# Nanobody substitutions against a DUF3841 protein

The target is a DUF3841 domain-containing protein from Spartinivicinus.

Target sequence: MKLWTFQHTKVAEHLEYNNIYYADPKHVDDNWLIAYRWMSERMQERNINIQNSTPIWLWAYQPTFSILYDLLSEHEFSQGICLIEVDVPGEQAIFSCYDQWNTFLYFCLEHKKIPIIDNKYRKMFTSFHDLTHNGIQVTLPYLKREWVSQVKDLTHYIRSNDWCENNSLISFETNV

Starting nanobody, numbered sequentially along the chain: EVQLVESGGGLVQAGGSLRLSCVASGITLRGLDMAWYRQPPGNERDWVATIQPRGTYYADSVKGRFTVSRDNAKNTLYLQMNSLEPEDTATYYCWDQDNKIWGQGTLVTVSS

Predicted structure:
Amino acid sequence: MKLWTFQHTKVAEHLEYNNIYYADPKHVDDNWLIAYRWMSERMQERNINIQNSTPIWLWAYQPTFSILYDLLSEHEFSQGICLIEVDVPGEQAIFSCYDQWNTFLYFCLEHKKIPIIDNKYRKMFTSFHDLTHNGIQVTLPYLKREWVSQVKDLTHYIRSNDWCENNSLISFETNV
Amino acid sequence: EVQLVESGGGLVQAGGSLRLSCVASGITLRGLDMAWYRQPPGNERDWVATIQPRGTYYADSVKGRFTVSRDNAKNTLYLQMNSLEPEDTATYYCWDQDNKIWGQGTLVTVSS
């Protein structure tokens, strides 16, 4: 299946020289670790081996310029950003509700623990079928070089206010 | 230099309202995950609310009473605080989650 992720350009560089990229837990804010561990456990329950890394977050639908405008700060552009298209085995991907994930994440931030009863939060893995593209997120345990089909470097794109209304897909066929 | 400057704190009676502002300079707020935290006297900083590009999230203690928002044209983050309680007494900080930058804080005192 085809998935898309915004990554630092160093991730794409890493995959040029290495077969696999693991997200480093040291780059995760300590405040998120409880929630990220809970997600990793949900992945392991589904026979997805995430080992000692953290989930990689992706889109199931090709992103638009309006999504790019909404998600990326000017600092992130200046630090190097790319869009990576991957074609992955479907069994490696877990779909979930973006809003329910963030509700769970901020519960863990506030309370410094997971919920005692998490049944309502586990519905994030089944509630996404009625959502629009923007309400759906995907997790992977890692990126493999063999999965990468296209990379678009976005570091030099000139951001503008027109992008907030631009629902055109970010095409890999046009270079600037 | 990046700076976050809070304002709008003060003394208010229980049941009252305040609106806090956080003006950013040296960065553009659009696209950032921005948050409000509060530090009650003698306590740790507690998370209050977060605004992401695609959603807002609130601590249970403030849900329905507080509203986080931003005005990208003014590069300003807001916290509207209604139905204030004495337990809301704290120094309120704005937080840039992406760049790990704190504001200076603004004191809110809610008298009973």
């Amino acid at each position: 299946m085809k998935l898309w992720t915004f990554q630092h350009t160093k991730v794409a560089e890493h995959l040029e020289y290495n077969n696999i990229y693991y997200a480093d837990p040291k780059h995760v804010d300590d405040n998120w670790l409880i929630a990220y561990r809970w997600m990793s456990e949900r992945m392991q329950e589904r026979n997805i081996n995430i080992q000692n890394s953290t989930p990689i977050w992706l889109w199931a639908y090709q992103p638009t310029f309006s999504i790019l405008y909404d998600l990326l700060s000017e600092h992130e552009f200046s630090q190097g950003i790319c869009l990576i298209e991957v074609d992955v085995p479907g069994e490696q991907a877990i779909f979930s509700c973006y809003d329910q994930w963030n509700t769970f994440l901020y519960f863990c931030l506030e309370h410094k623990k997971i919920p005692i009863i998490d049944n309502k939060y586990r519905k994030m893995f089944t509630s996404f079928h009625d959502l629009t593209h923007n309400g759906i997120q995907v997790t992977l345990p890692y990126l493999k070089r063999e999965w990468v089909s296209q990379v678009k470097d976005l570091t030099h794109y000139i951001r503008s206010n027109d992008w907030c209304e631009n629902n055109s897909l970010i095409s890999f066929e046009t270079n600037v | 230099e990046v700076q976050l400057v809070e304002s709008g704190g003060g003394l208010v009676q229980a049941g009252g309202s305040l609106r806090l502002s956080c003006v950013a300079s040296g960065i553009t707020l659009r696209g950032l995950d921005m948050a409000w935290y509060r530090q009650p006297p003698g306590n740790e900083r507690d998370w209050v609310a977060t605004i992401q590009p695609r959603g807002t999230y609130y601590a249970d203690s403030v849900k329905g009473r507080f509203t986080v928002s931003r005005d990208n044209a003014k590069n300003t983050l807001y916290l509207q605080m209604n139905s204030l309680e004495p337990e809301d007494t704290a120094t309120y900080y704005c937080w840039d989650q992406d760049n790990k930058i704190w504001g200076q804080g603004t004191l809110v005192t809610v008298s009973s």

All structures and binding outcomes here are computed predictions, not laboratory measurements.

## The CDR2 and CDR1 contacts

Q: Does R54W make the starting nanobody a better predicted binder?

A: No, a far worse one. Binder R54 rests against target W59, Y98 and N134 and hydrogen-bonds to the N134 backbone. With tryptophan, no reliable binding arrangement emerges, perhaps because a rigid ring cannot match arginine's flexible reach. The starting sequence remains the working design.

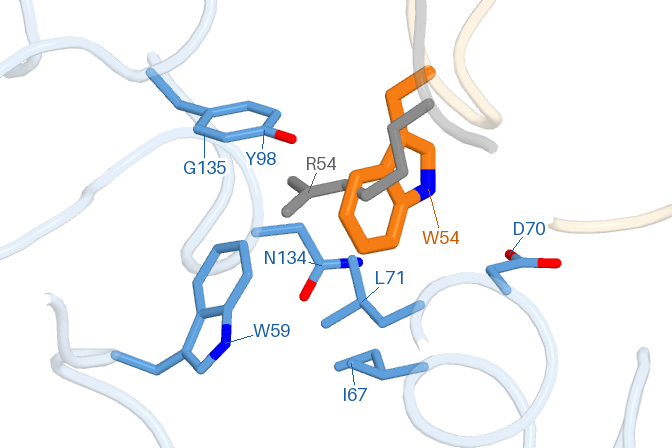
R54W near target W59, Y98 and N134, with the old side chain gray, the new one orange and target residues blue. Here and below, any dashes link polar atoms that lie close in one sampled model; the description keeps to bonds found in a majority of the models.

Q: True or false: R30N/L32I would cost the binder some of its predicted binding.

A: True, binding is predicted to fall. Binder N30 keeps the contacts with target Y69 and adds a hydrogen bond to R159, while I32 still touches target S73. Elsewhere, contacts are traded, and the losses include binder Q52's bond to target Y98. Neither substitution can be blamed alone.

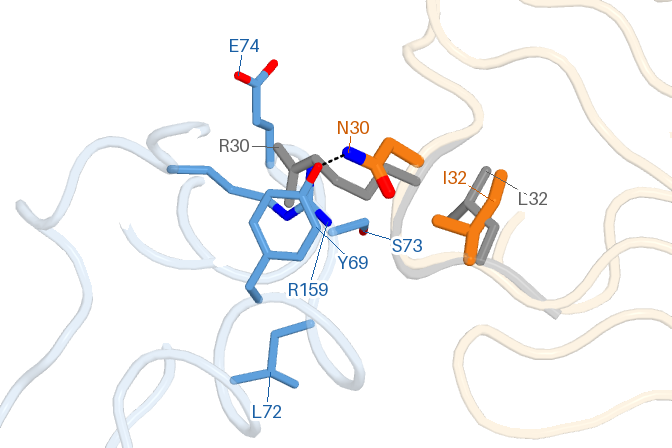
R30N/L32I beside target Y69, S73 and R159.

Q: Is the Y57R variant predicted to bind the target worse?

A: Yes, far worse. Binder Y57 hydrogen-bonds to target D99 and lies against N102, T103 and Y106. The variant cannot be placed with confidence, so a long, charged side chain may suit this surface poorly.

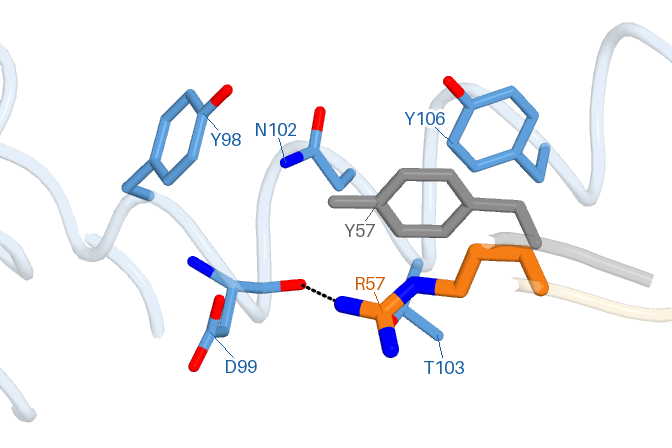
Y57R beside target D99, N102, T103 and Y106.

Q: If we swap in R54F, does the binder hold onto the target any differently?

A: Yes, it is predicted to lose some hold. Binder F54 touches target L71 and N134 but lacks arginine's contacts with W59 and Y98. Its ring also cannot donate the hydrogen bond to the N134 backbone, a plausible cost.

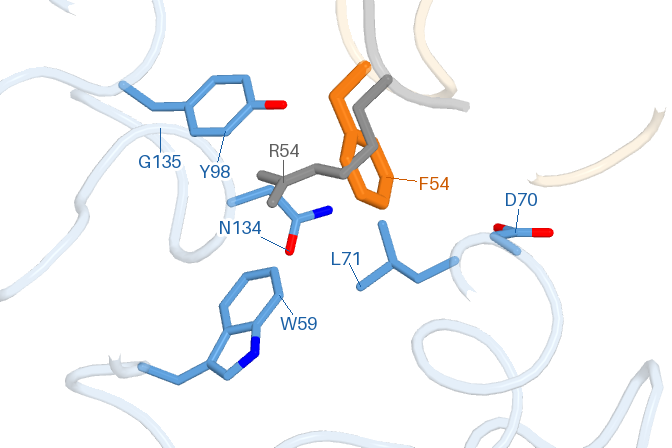
R54F among target W59, L71, Y98 and N134.

## The CDR loops around target L71 and W32

Q: Would you expect G31N/D98E to destabilise the binder–target complex?

A: No, the complex is likely stabilised, and this becomes the working design. Binder G31 only grazes target D70 and S73, whereas N31 packs along D70 to S73 and hydrogen-bonds to the backbones of Y69 and L72. Binder E98 gains a bond to target S73, despite the like charge of nearby E76, where D98 has no steady contact. This trial cannot divide the credit.

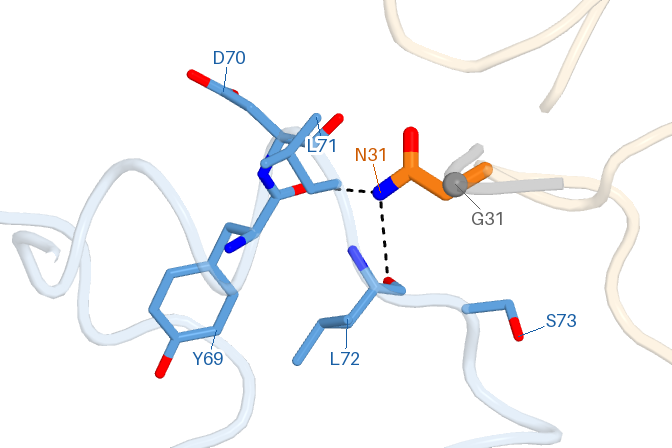
G31N against the target stretch from Y69 to S73.

Q: Would R54F strengthen how this new working design grips the target?

A: No, it weakens the predicted grip. Binder R54 now touches target L71, Y98 and N134, with its backbone hydrogen bond intact. Phenylalanine keeps only L71, again suggesting that arginine's reach and polar tip matter.

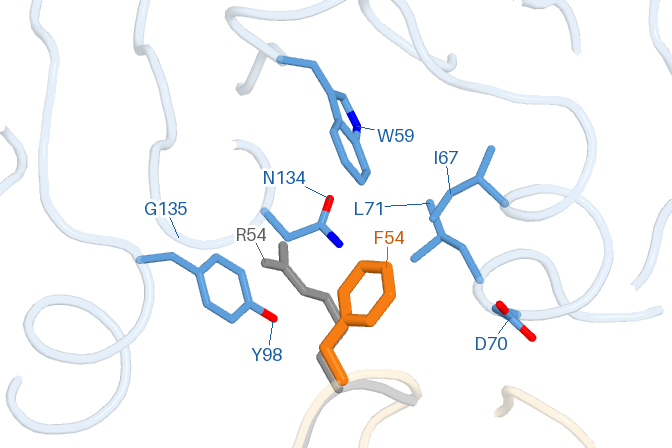
R54F beside target L71, Y98 and N134.

Q: Does T28S make this nanobody a better predicted binder?

A: No, it is about the same, so T28 stays. Both side chains touch target E74, suggesting that threonine's extra methyl group adds little.

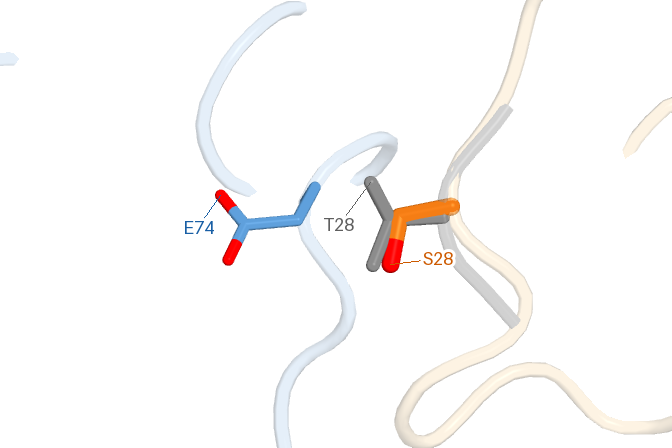
T28S next to target E74.

Q: True or false: D33I would cost the binder some of its predicted binding.

A: False; it gains predicted binding, and I33 joins the working design. Binder D33 hardly reaches target W32, while isoleucine packs against it. A nonpolar side chain probably suits that aromatic ring better than a carboxylate does. The gain comes despite lost hydrogen bonds to target D29 and D99.

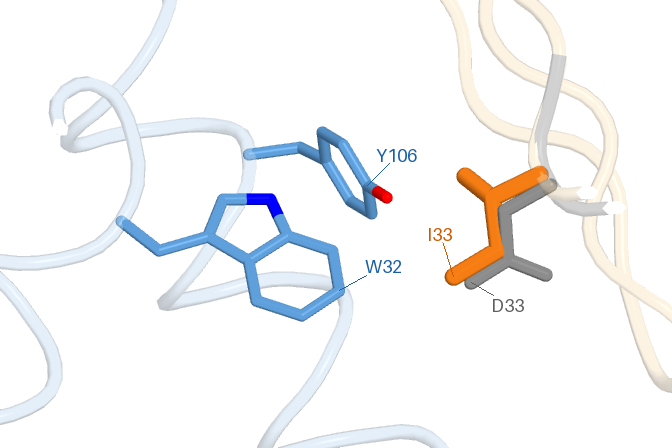
D33I with target W32 and Y106.

Q: Is the R54V/Q97Y variant expected to bind the target worse?

A: Yes, far worse. The nanobody moves to a different site, giving up R54's contacts and those of Q97 with target D29 and W32. Binder V54 instead meets target E91 to A93, and Y97 meets T126 to F128. Either substitution could be responsible.

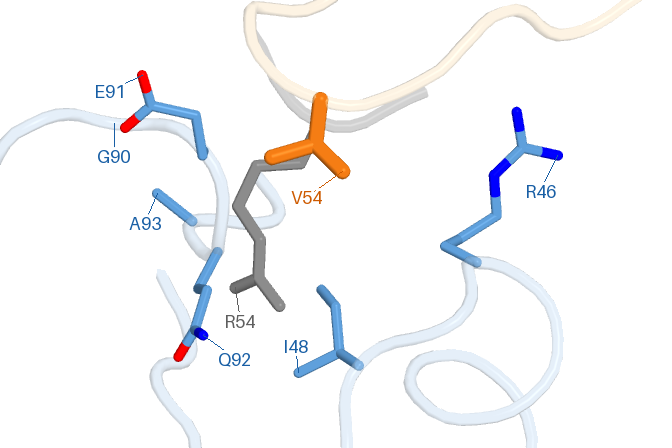
R54V near target E91, Q92 and A93, with the working design overlaid on the variant's pose.

## Positions facing target Y106, L72 and D29

Q: If we swap in Y57G, does the binder hold onto the target any differently?

A: Yes, it is predicted to hold on better, and G57 enters the working design. Tyrosine's packing against target N102 and Y106 shrinks to a faint touch on Y106. Meanwhile, binder R45 and D46 gain a backbone hydrogen bond and a salt bridge, respectively, with target K112, and binder I27 reaches target H75. Removing bulk may let the nanobody settle differently, which arginine would not allow.

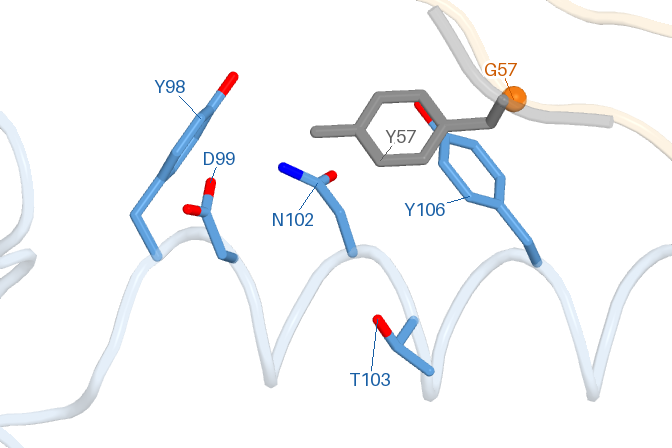
Y57G facing target N102, T103 and Y106.

Q: Would you expect N31G in the binder to destabilise the complex?

A: Yes, the complex is likely destabilised. Glycine loses the hydrogen bonds to the backbones of target Y69 and L72, along with most nearby packing. Because binder E98 stays in place, this reversal isolates a contribution from asparagine, which is kept.

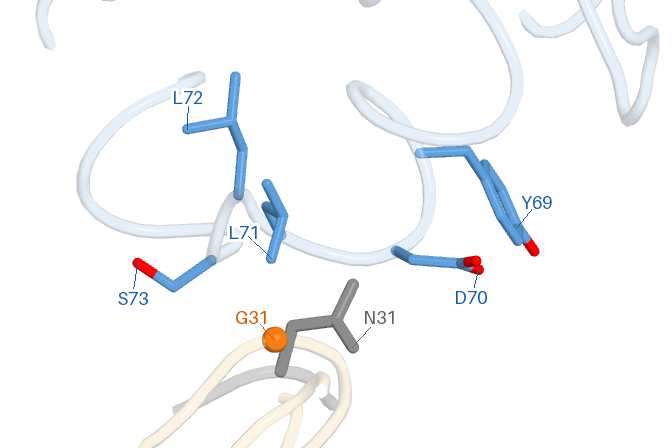
Binder N31G beside target Y69, L71, L72 and S73.

Q: Would Q97W strengthen how the binder grips the target?

A: No, it greatly weakens the predicted grip. Binder Q97 fits against target D29 and W32 and hydrogen-bonds to W32. The variant has no dependable placement, possibly because tryptophan is too large here.

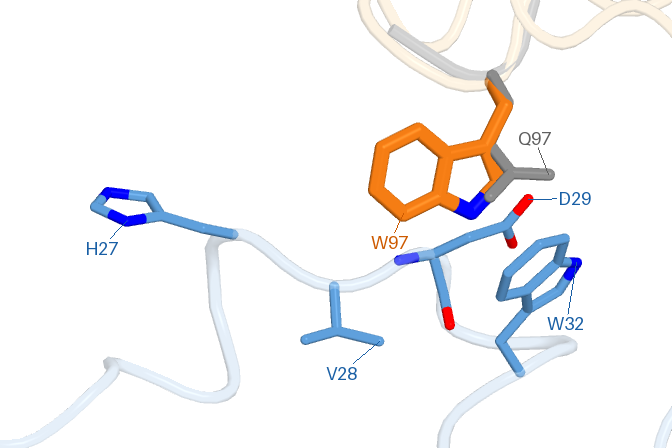
Q97W near target D29 and W32, with the variant overlaid on the working design's pose.

Q: Does W95H make this nanobody a better predicted binder?

A: No, it is hardly different, and W95 stays. Histidine preserves the hydrogen bond to target D29 while losing tryptophan's packing there. Hydrogen bonding may therefore matter more than ring size.

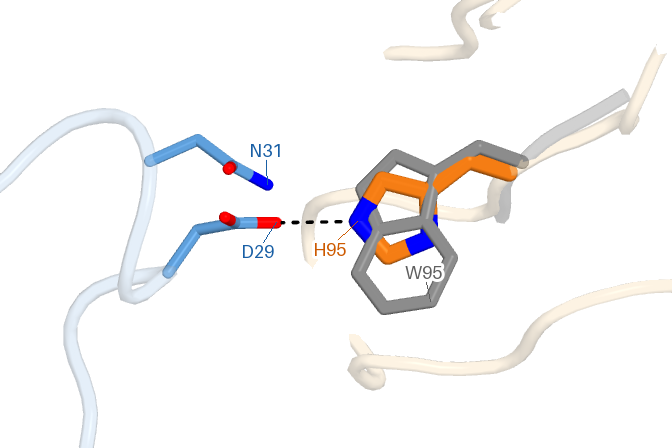
W95H beside target D29 and N31.

## CDR1 near target Y69, with sites in CDR2 and CDR3

Q: True or false: R30Y/A59E would cost the binder some of its predicted binding.

A: True, and the predicted loss is large. Binder R30 touches target Y69, bonds to its backbone and forms a salt bridge with E74, while binder A59 touches target E110. The variant yields no trustworthy arrangement. Losing the salt bridge or placing glutamate beside E110 could each contribute.

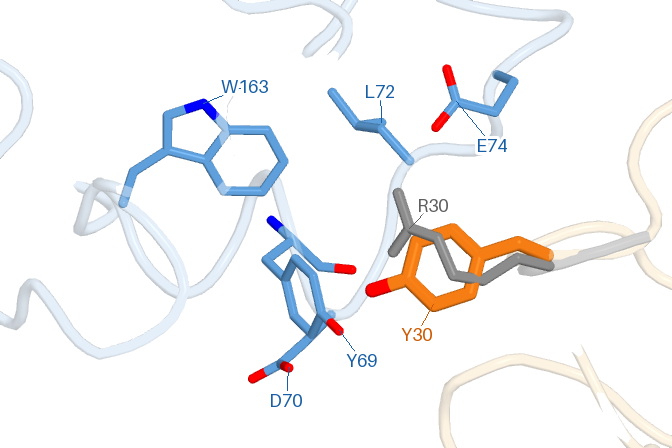
R30Y near target Y69 and E74, with the variant overlaid on the working design's pose.

Q: Is the binder's N31I/Q97M variant predicted to bind the target worse?

A: Yes, far worse. Both substitutions replace an amide with a nonpolar side chain, which cannot make N31's hydrogen bonds to target Y69 and L72 or Q97's to target W32. That is a plausible cause, but there is no reliable complex to inspect, and the two effects cannot be separated.

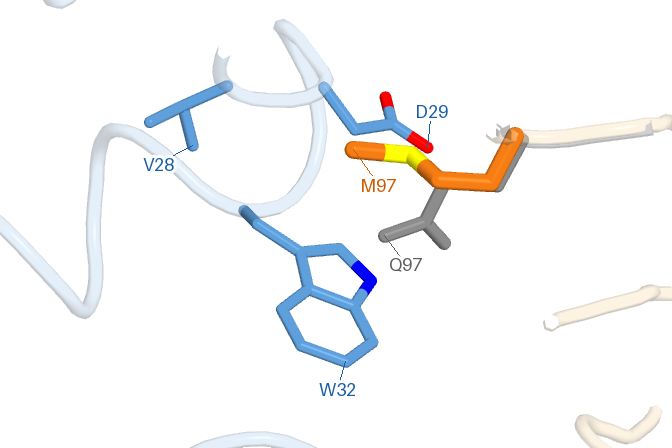
Q97M near target D29 and W32, with the variant overlaid on the working design's pose.

Q: If we swap in R30I/K100V, does the binder hold onto the target any differently?

A: Yes, its predicted hold is much weaker. Binder R30's links to target Y69 and E74 disappear, as does K100's bond to the backbone of target K26. The nanobody shifts, with I30 meeting target Q7 and I81 and V100 meeting target H27. The lost polar contacts may help keep it aligned.

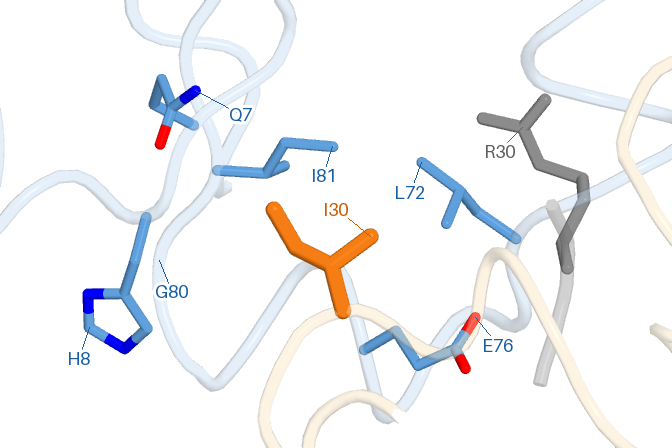
R30I near target Q7 and I81, with the working design overlaid on the variant's pose.

Q: Would you expect R30Y/L32R to destabilise the binder–target complex?

A: Yes, the complex is likely destabilised. Binder Y30 keeps the bond to the backbone of target Y69 but loses the packing there and the E74 salt bridge. Binder position 32 trades target S73 for H75. The missing salt bridge may matter, though neither substitution is tested alone.

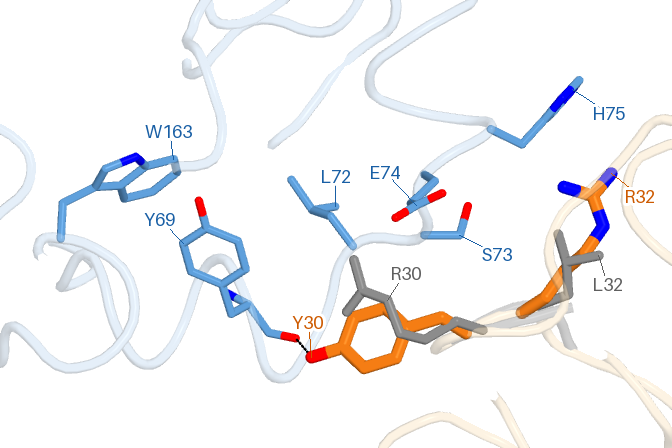
R30Y/L32R beside target Y69, S73, E74 and H75.

## The whole interface

The best design carries G31N/D33I/Y57G/D98E. It is predicted to bind far better than the starting nanobody, and its interface is modelled with confidence.

Final sequence: EVQLVESGGGLVQAGGSLRLSCVASGITLRNLIMAWYRQPPGNERDWVATIQPRGTGYADSVKGRFTVSRDNAKNTLYLQMNSLEPEDTATYYCWDQENKIWGQGTLVTVSS

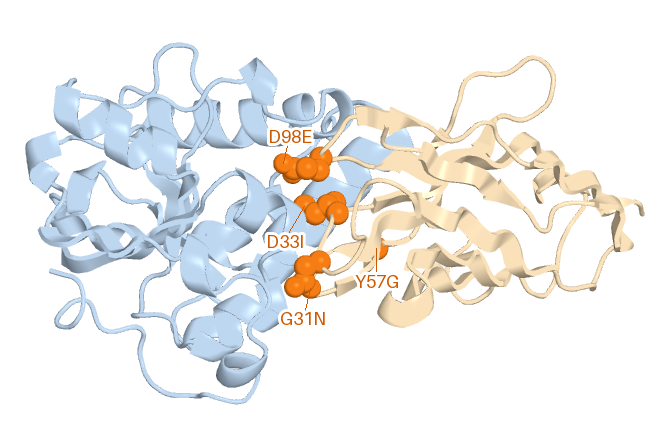
The final complex, with the target pale blue, the binder pale orange and side chains that differ from the start as orange spheres.

The predictions favor a CDR1 that follows target Y69 to E74, with asparagine at binder position 31 bonding to the backbone and probably arginine at 30, although 30 is only changed in pairs. They also favor nonpolar isoleucine at 33 against target W32, arginine at 54 reaching the backbone of target N134, and glycine at 57. Near target D29 and W32, glutamine suits position 97, while 95 accepts either tryptophan or histidine. Binder W47, T50 and Q52 contact the target helix around Y106, but their preferences are untested.

The predictions argue against aromatic replacements at 54, arginine at 57, tryptophan at 97 and glycine at 31, and against paired substitutions that strip polar contacts from CDR1 and CDR3.